The target is cytidine deaminase: MAVPLDELLKAARAASQSAYCPYSKFPVGAAVLAGSRIFTGANIENASFGLTLCAERTAIFAAIIAGERTIDALALACVNAPTDAESNLRMPCGACRQVLAEFAGPETPVAVDGAGTTTLGVLLPLAFRLHGQSGR

The starting binder is a nanobody, numbered sequentially along its chain: ELQLVESGGGLVQAGGSLTVSCAASGFTIREYLMGWSRQAPGKERELVAYILGESSIDYEDTVKGRFTISRDNAKNTLYLQMNSLKPEDTAMYYCARVRLTRNGFLYWGQGTQVTVSG

Modelled complex:
């Protein structure tokens, strides 16, 4: 049976409405499947840009705080991205790829609204890991 | 306390129909990937259908078109309508919280027996 990526994308699009993005005006929503639940997130910006939390991390952290330790799928939606924009504008940033890698293996599907589906292993080949940290 | 209680199993003739139900308590089934699994004697447990959210429903190929999963969020109850039943559908049917990767089943009830004769 297929992973419900369409439901995750729908949840990611809806979650973008909760974004706090006064600086970029670029709302991003995310959804993760963890255990048997969907957890959502949206970007939460800060005036110090290094403190901004991307949508992916807020969704992942919600799942972890709820007791999950493995992320089975991620969906991401940049709802205001132009239809002709390059797909790299829609992709998770490198920091968020590394955060996902703490809780997910390389086969984990990543669905990006308007840019198709890929895996974590394609997005972050040879991911940095400390011994014993993967997907627990 | 989390509970899943299946009911509605029984003996049915081939070609017949049966609906099994699962009453959930201790959590809200609308928030979870819920499914039905079955285990025939001497066989591994298999996921036959799941539902997530408003529109994400999928079926195992051998039951597609014959079985319908649904839920009643107000009653916190999951259903499996089984039509055109065959002897090979004979199994213990379990309601479950499902994970689609790794072992597939996070929590399940005691099951309800469905036996298809003929």
């Amino acid at each position: 049976m297929a992973v419900p990526l369409d439901e995750l994308l729908k949840a990611a699009r809806a979650a973008s409405q909760s974004a706090y993005c006064p600086y970029s005006k670029f709302p991003v929503g995310a959804a993760v499947l963890a255990g048997s639940r969907i957890f959502t997130g949206a970007n939460i910006e800060n005036a110090s840009f290094g403190l901004t939390l991307c949508a992916e991390r807020t969704a992942i952290f919600a799942a972890i705080i709820a007791g999950e330790r493995t992320i089975d799928a991620l969906a991401l939606a940049c709802v205001n991205a132009p239809t002709d924009a390059e797909s790299n504008l829609r992709m998770p940033c490198g920091a968020c790829r590394q955060v996902l890698a703490e809780f997910a293996g390389p086969e984990t599907p990543v669905a990006v609204d308007g840019a198709g589906t890929t895996t974590l292993g394609v997005l972050l080949p040879l991911a940095f890991r400390l011994h014993g940290q993967s997907g627990r | 306390e989390l509970q899943l209680v299946e009911s509605g199993g029984g003996l049915v003739q081939a070609g017949g129909s049966l609906t099994v139900s699962c009453a959930a308590s201790g959590f809200t089934i609308r928030e979870y990937l819920m499914g039905w699994s079955r285990q025939a004697p001497g066989k591994e447990r298999e996921l036959v259908a799941y539902i997530l959210g408003e529109s994400s429903i999928d079926y195992e190929d051998t039951v597609k078109g014959r079985f319908t999963i649904s839920r009643d969020n107000a009653k916190n109850t999951l259903y499996l309508q089984m039509n055109s039943l065959k002897p090979e559908d004979t199994a213990m049917y379990y309601c479950a919280r499902v994970r689609l990767t790794r072992n597939g089943f996070l929590y399940w009830g005691q099951g309800t027996q469905v036996t298809v004769s003929g």

Every structure here, and every gain, loss or lack of change, is computed rather than measured.

## Design 1: Val98Leu

Val98Leu, in the binder's CDR3, decreases predicted affinity relative to the starting nanobody, which remains the baseline. Valine only grazes target Gly35 and Ser36, and with leucine the model cannot place the binder reliably. There may be too little room for a longer side chain.

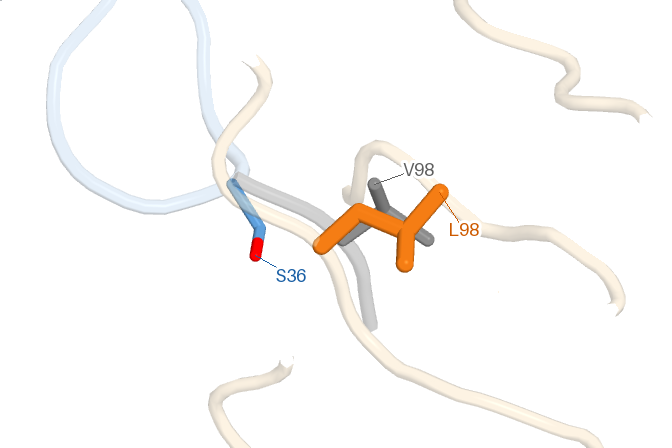
Val98Leu near target Ser36, with the old side chain in gray, the new one in orange and the target's residues in blue. Here and below, any dashes link polar atoms that lie close in one sampled model; the text follows the consensus of the predictions, so the two can differ.

## Design 2: Ser55Thr

Ser55Thr, in CDR2, leaves predicted affinity about the same. Serine hydrogen-bonds to Glu7 on a target helix. Threonine, which also carries a hydroxyl, keeps that bond and adds one through its backbone. The addition brings no clear benefit, so serine stays.

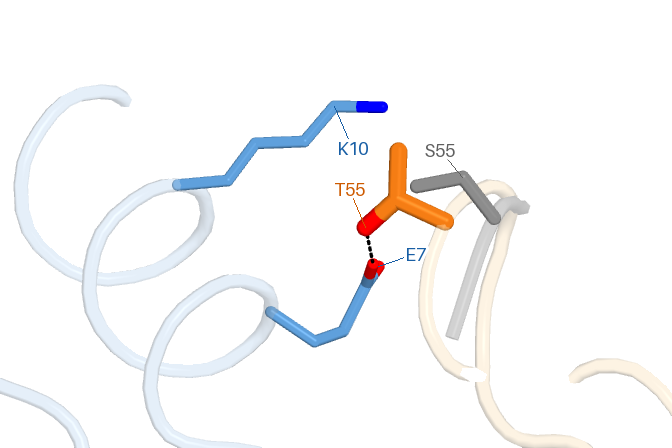
Ser55Thr beside target Glu7 and Lys10.

## Design 3: Arg99Trp

With Arg99Trp in CDR3, the binder underperforms in silico. Arginine lies against target Gly35, Thr70 and Asp72 and forms a salt bridge with that aspartate. Tryptophan yields no dependable docked structure, plausibly because a bulky, neutral ring cannot replace the charge pair.

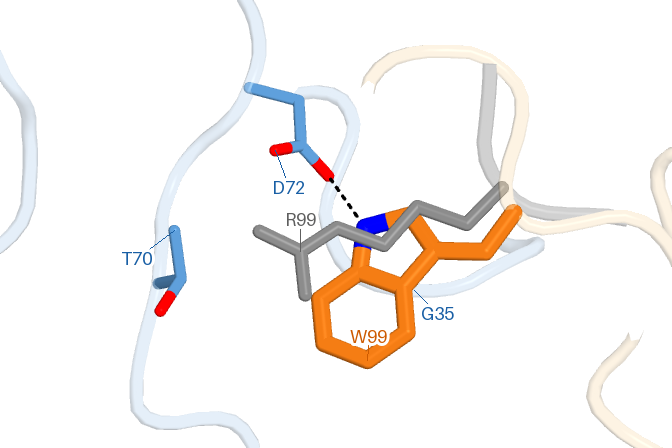
Arg99Trp with target Gly35, Thr70 and Asp72.

## Design 4: Ser56Gly

Predicted affinity increases with Ser56Gly in CDR2. Serine rests against target Glu7, whereas glycine only brushes target Pro4 and Glu7. Next door, however, binder Ser55 gains a backbone hydrogen bond to Glu7, suggesting that glycine's flexibility lets the loop settle against the helix. This design becomes the baseline.

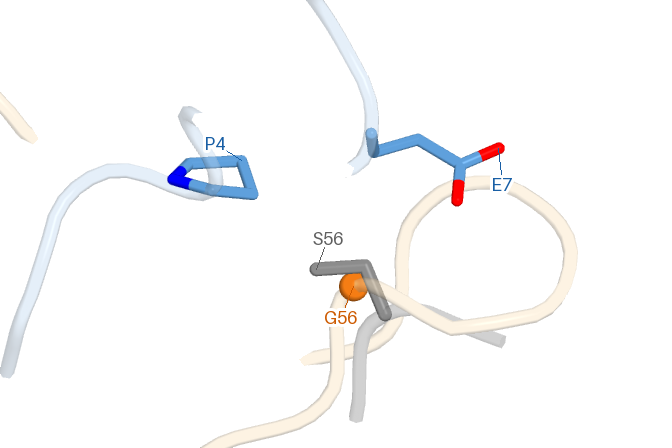
Ser56Gly near target Pro4 and Glu7.

## Design 5: Arg99Lys

Arg99Lys performs about as well as the baseline in silico. In that baseline, arginine touches target Gly35 and forms salt bridges with target Glu68 and Asp72. Lysine retains only the packing and salt bridge with Asp72. Taken with the tryptophan result, this suggests that a positive charge reaching Asp72 is what matters most here. Arginine stays.

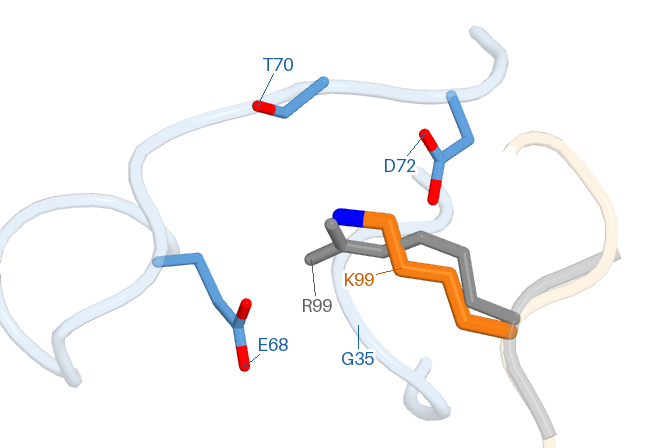
Arg99Lys with target Gly35, Glu68, Thr70 and Asp72.

## Design 6: Arg102Gly

Arg102Gly, in CDR3, makes the nanobody more likely to bind, by the model. Arginine makes only glancing contact with target Thr70 and Asp72, and glycine has no consistent partner, so the contacts do not explain the gain. Shedding a long, little-used side chain may ease the loop's fit. The edit joins Ser56Gly in the baseline.

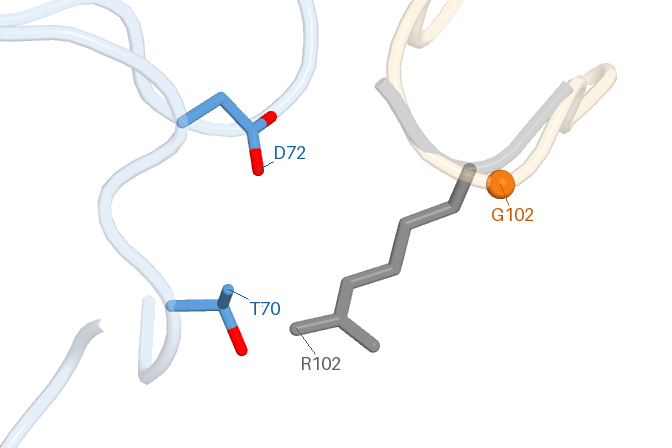
Arg102Gly near target Thr70 and Asp72.

## Design 7: Ser55Thr

On the baseline with both new glycines, Ser55Thr again has little effect on predicted affinity. Serine now bonds to target Glu7 through both backbone and side chain, and also hydrogen-bonds to target Lys10. Threonine keeps the Glu7 bonds and loses the one to Lys10, which therefore seems dispensable. Serine is retained.

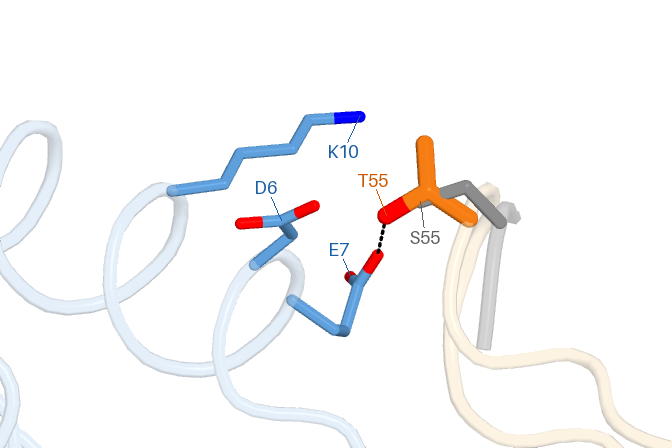
Ser55Thr beside target Asp6, Glu7 and Lys10.

## Design 8: Gly53Ser

Gly53Ser, in CDR2, sharply decreases predicted affinity. Glycine scarcely meets target Glu7, while serine hydrogen-bonds to it, and binder Leu52 gains contact with target Pro4. But binder Glu54 and Ser55 both lose their backbone hydrogen bonds to Glu7. Glycine probably permits a loop shape that is worth more than the new side-chain bond.

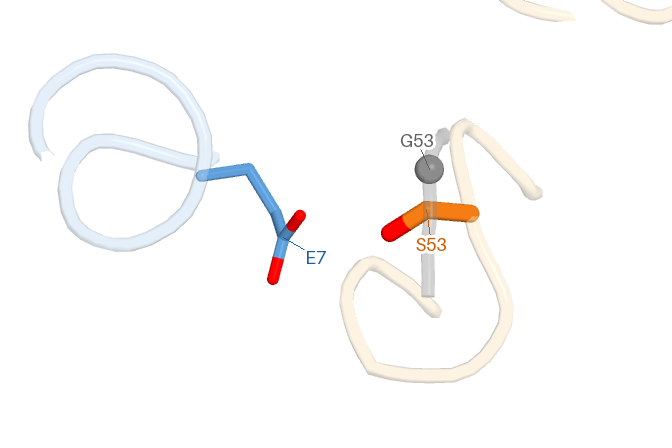
Gly53Ser beside target Glu7.

## Design 9: Thr101Lys

Thr101Lys, in CDR3, outperforms the baseline in silico. Threonine touches target Asp72 and hydrogen-bonds to it. Lysine keeps the touch but trades the bond for a salt bridge with Glu107 in a target loop, while binder Arg99 loses contact with target Thr70. Lysine's length and charge likely pay off by reaching another acidic residue. The edit is carried forward.

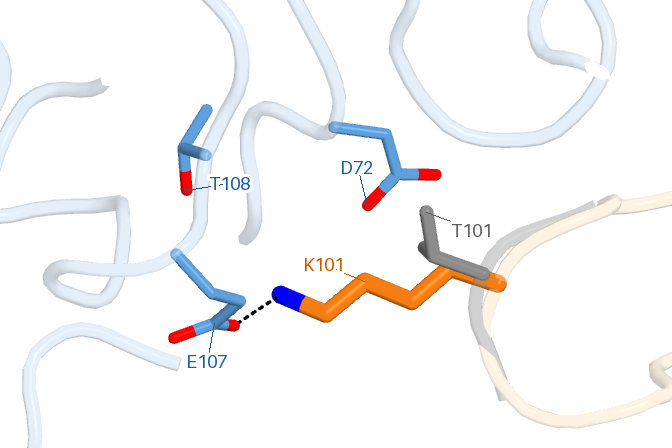
Thr101Lys with target Asp72, Glu107 and Thr108.

## Design 10: Leu33Ile

Leu33Ile, in the binder's CDR1, makes binding less likely, by the model. Leucine sits against target Ser36, and their backbones share a hydrogen bond. Isoleucine preserves both interactions and also touches the target's own Leu33, while binder Leu100 picks up target Pro4. These contacts do not account for the decline, although branching close to the backbone may fit less comfortably.

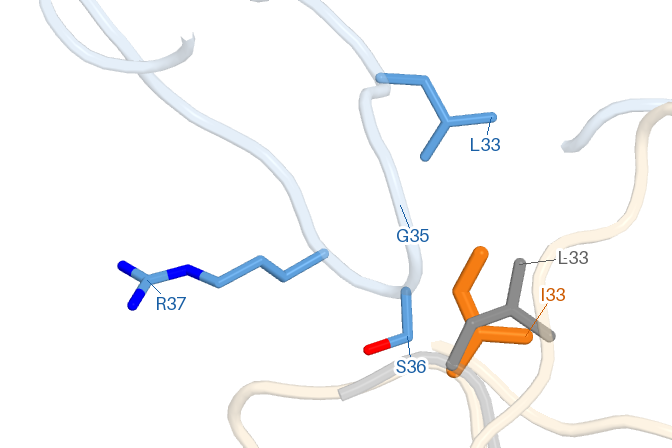
Binder Leu33Ile with target Leu33, Gly35, Ser36 and Arg37.

## Design 11: Asp58Tyr

Predicted affinity decreases steeply with Asp58Tyr in CDR2. Aspartate holds the target's N-terminal end, lying against Met1 and hydrogen-bonding to the backbone of Ala2. Tyrosine merely skims Ala2, and a new contact between binder Leu100 and target Met1 does not compensate. A large ring seems a poor substitute for a compact hydrogen-bond acceptor.

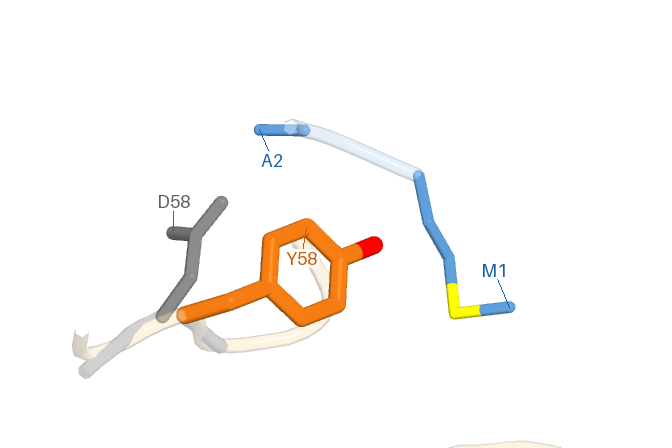
Asp58Tyr near target Met1 and Ala2.

## Design 12: Leu33Ala

The binder with Leu33Ala underperforms the baseline in silico. Alanine keeps leucine's packing and backbone bond with target Ser36, and binder Leu100 gains contact with target Pro4. Again the contacts leave the result unexplained. Leucine's bulk may help support the binder's own loops.

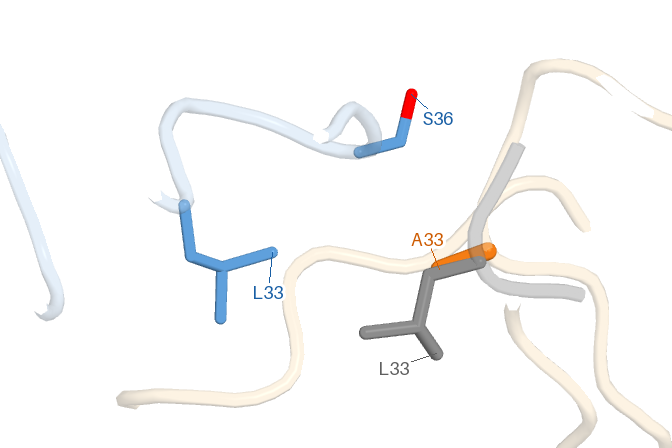
Binder Leu33Ala near target Leu33 and Ser36.

## Design 13: Asp58Met

Asp58Met leaves the nanobody far less likely to bind, by the model. Aspartate's contact with target Met1 and its bond to the Ala2 backbone give way to a faint touch on Ala2. Methionine is flexible, so the trouble with tyrosine probably goes beyond its rigid ring to the missing carboxylate.

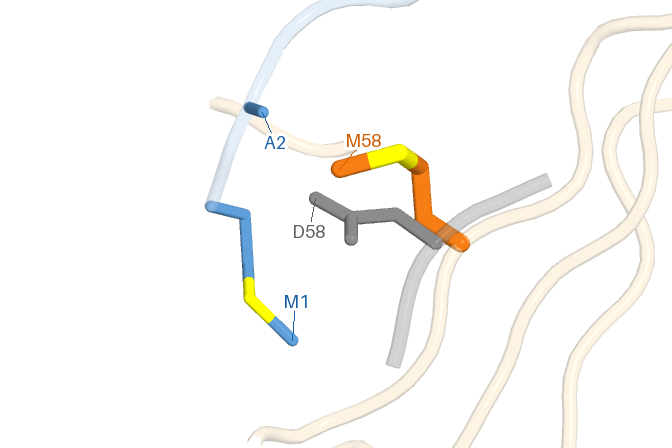
Asp58Met near target Met1 and Ala2.

## Design 14: Asp58Val

Asp58Val causes a large decrease in predicted affinity. Valine still lies against target Met1 but cannot make aspartate's bond to Ala2. Elsewhere, binder Leu100 gains contact with target Val3, and binder Lys101 hydrogen-bonds to target Thr108. Because the Met1 contact survives, the lost polar interaction is the likelier cause.

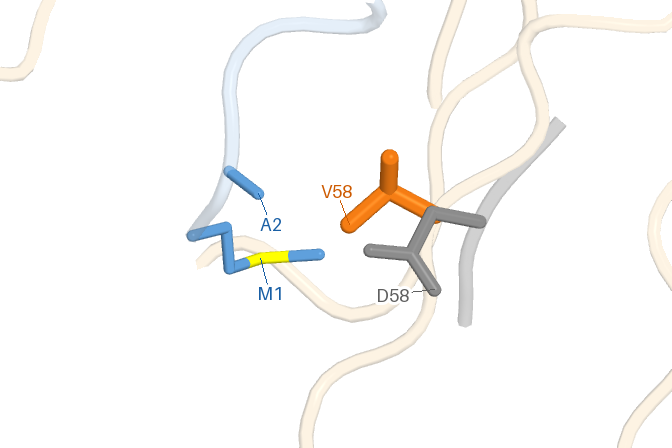
Asp58Val near target Met1 and Ala2.

## Design 15: Tyr32Ile

Tyr32Ile, in CDR1, roughly matches the baseline in silico. Tyrosine spans target Ser36 and Arg37, while isoleucine reaches only Arg37. New contacts may offset the loss: binder Leu33 meets target Leu33, binder Arg97 hydrogen-bonds to target Ser36, and binder Arg99 regains target Thr70. The ring appears inessential, but the edit is not kept.

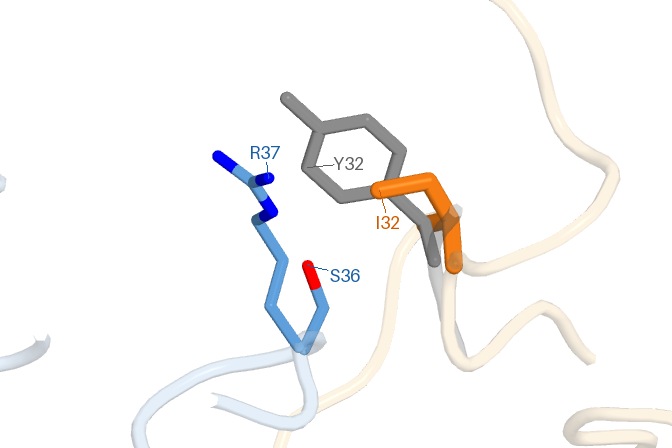
Tyr32Ile beside target Ser36 and Arg37.

## Design 16: Asp58Ile

With Asp58Ile, the binder underperforms by a wide margin in silico. Where aspartate engages target Met1 and Ala2, isoleucine gives no trustworthy arrangement of the complex to inspect. The outcome agrees with the other replacements here, all of which remove the carboxylate.

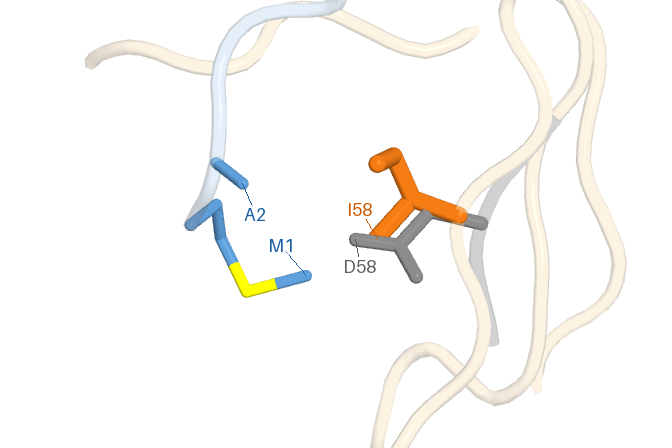
Asp58Ile near target Met1 and Ala2.

## Design 17: Leu33Phe

Leu33Phe in the binder greatly decreases predicted affinity. Phenylalanine keeps leucine's interactions with target Ser36 and adds target Pro4 and Leu33. Binder Arg99 also gains packing with target Thr70 and Asp72, as does binder Leu100 with target Val3. Added contacts alone cannot explain the drop, but the ring may crowd a space that suits leucine.

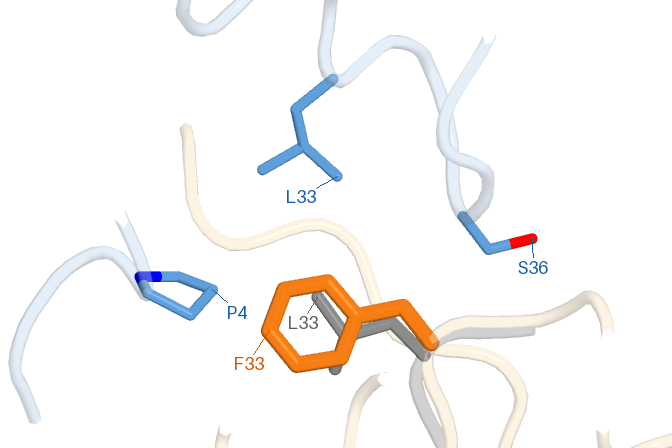
Binder Leu33Phe with target Pro4, Leu33 and Ser36.

## What the predictions favor

The best design is Design 9, which carries Ser56Gly+Thr101Lys+Arg102Gly: ELQLVESGGGLVQAGGSLTVSCAASGFTIREYLMGWSRQAPGKERELVAYILGESGIDYEDTVKGRFTISRDNAKNTLYLQMNSLKPEDTAMYYCARVRLKGNGFLYWGQGTQVTVSG

It far outperforms the starting nanobody in silico, though its interface is predicted with only moderate confidence.

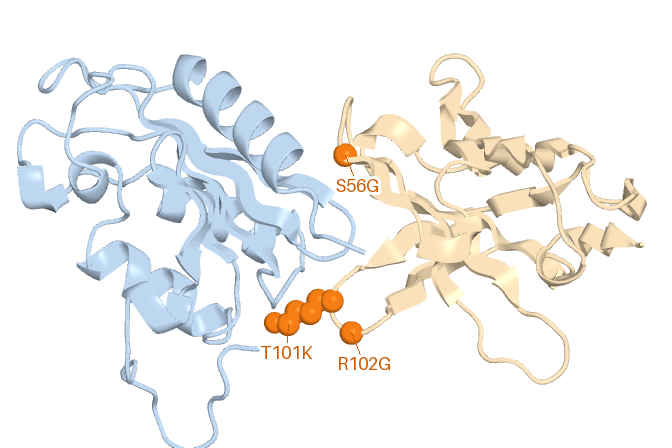
The final complex, with the target in pale blue, the binder in pale orange and the edited positions as orange spheres.

At the target's N-terminal end, the predictions favor binder Asp58 and Tyr50 bonding to the backbone of Ala2, with both joining framework Leu47 against target Met1. Along the target helix, they favor glycines at binder positions 53 and 56 and a small hydroxyl side chain at 55. In that arrangement, the backbones of binder Glu54 and Ser55 bond to target Glu7, and Glu54 pairs with target Lys10.

At target Ser36, leucine is the preferred residue of those tried at binder position 33, while position 32 accepts tyrosine or isoleucine against target Arg37. Target Asp72 and Glu107 call for well-placed positive charges in CDR3: arginine or lysine at 99 and lysine at 101, with glycine preferred over arginine at 102.

The binder edits to avoid, by the model, are hydrophobic or aromatic replacements for Asp58, serine at 53, leucine at 98, tryptophan at 99, and a smaller, differently branched or aromatic side chain at 33. Extra contacts do not by themselves raise predicted affinity, particularly when existing hydrogen bonds involving either backbone are lost.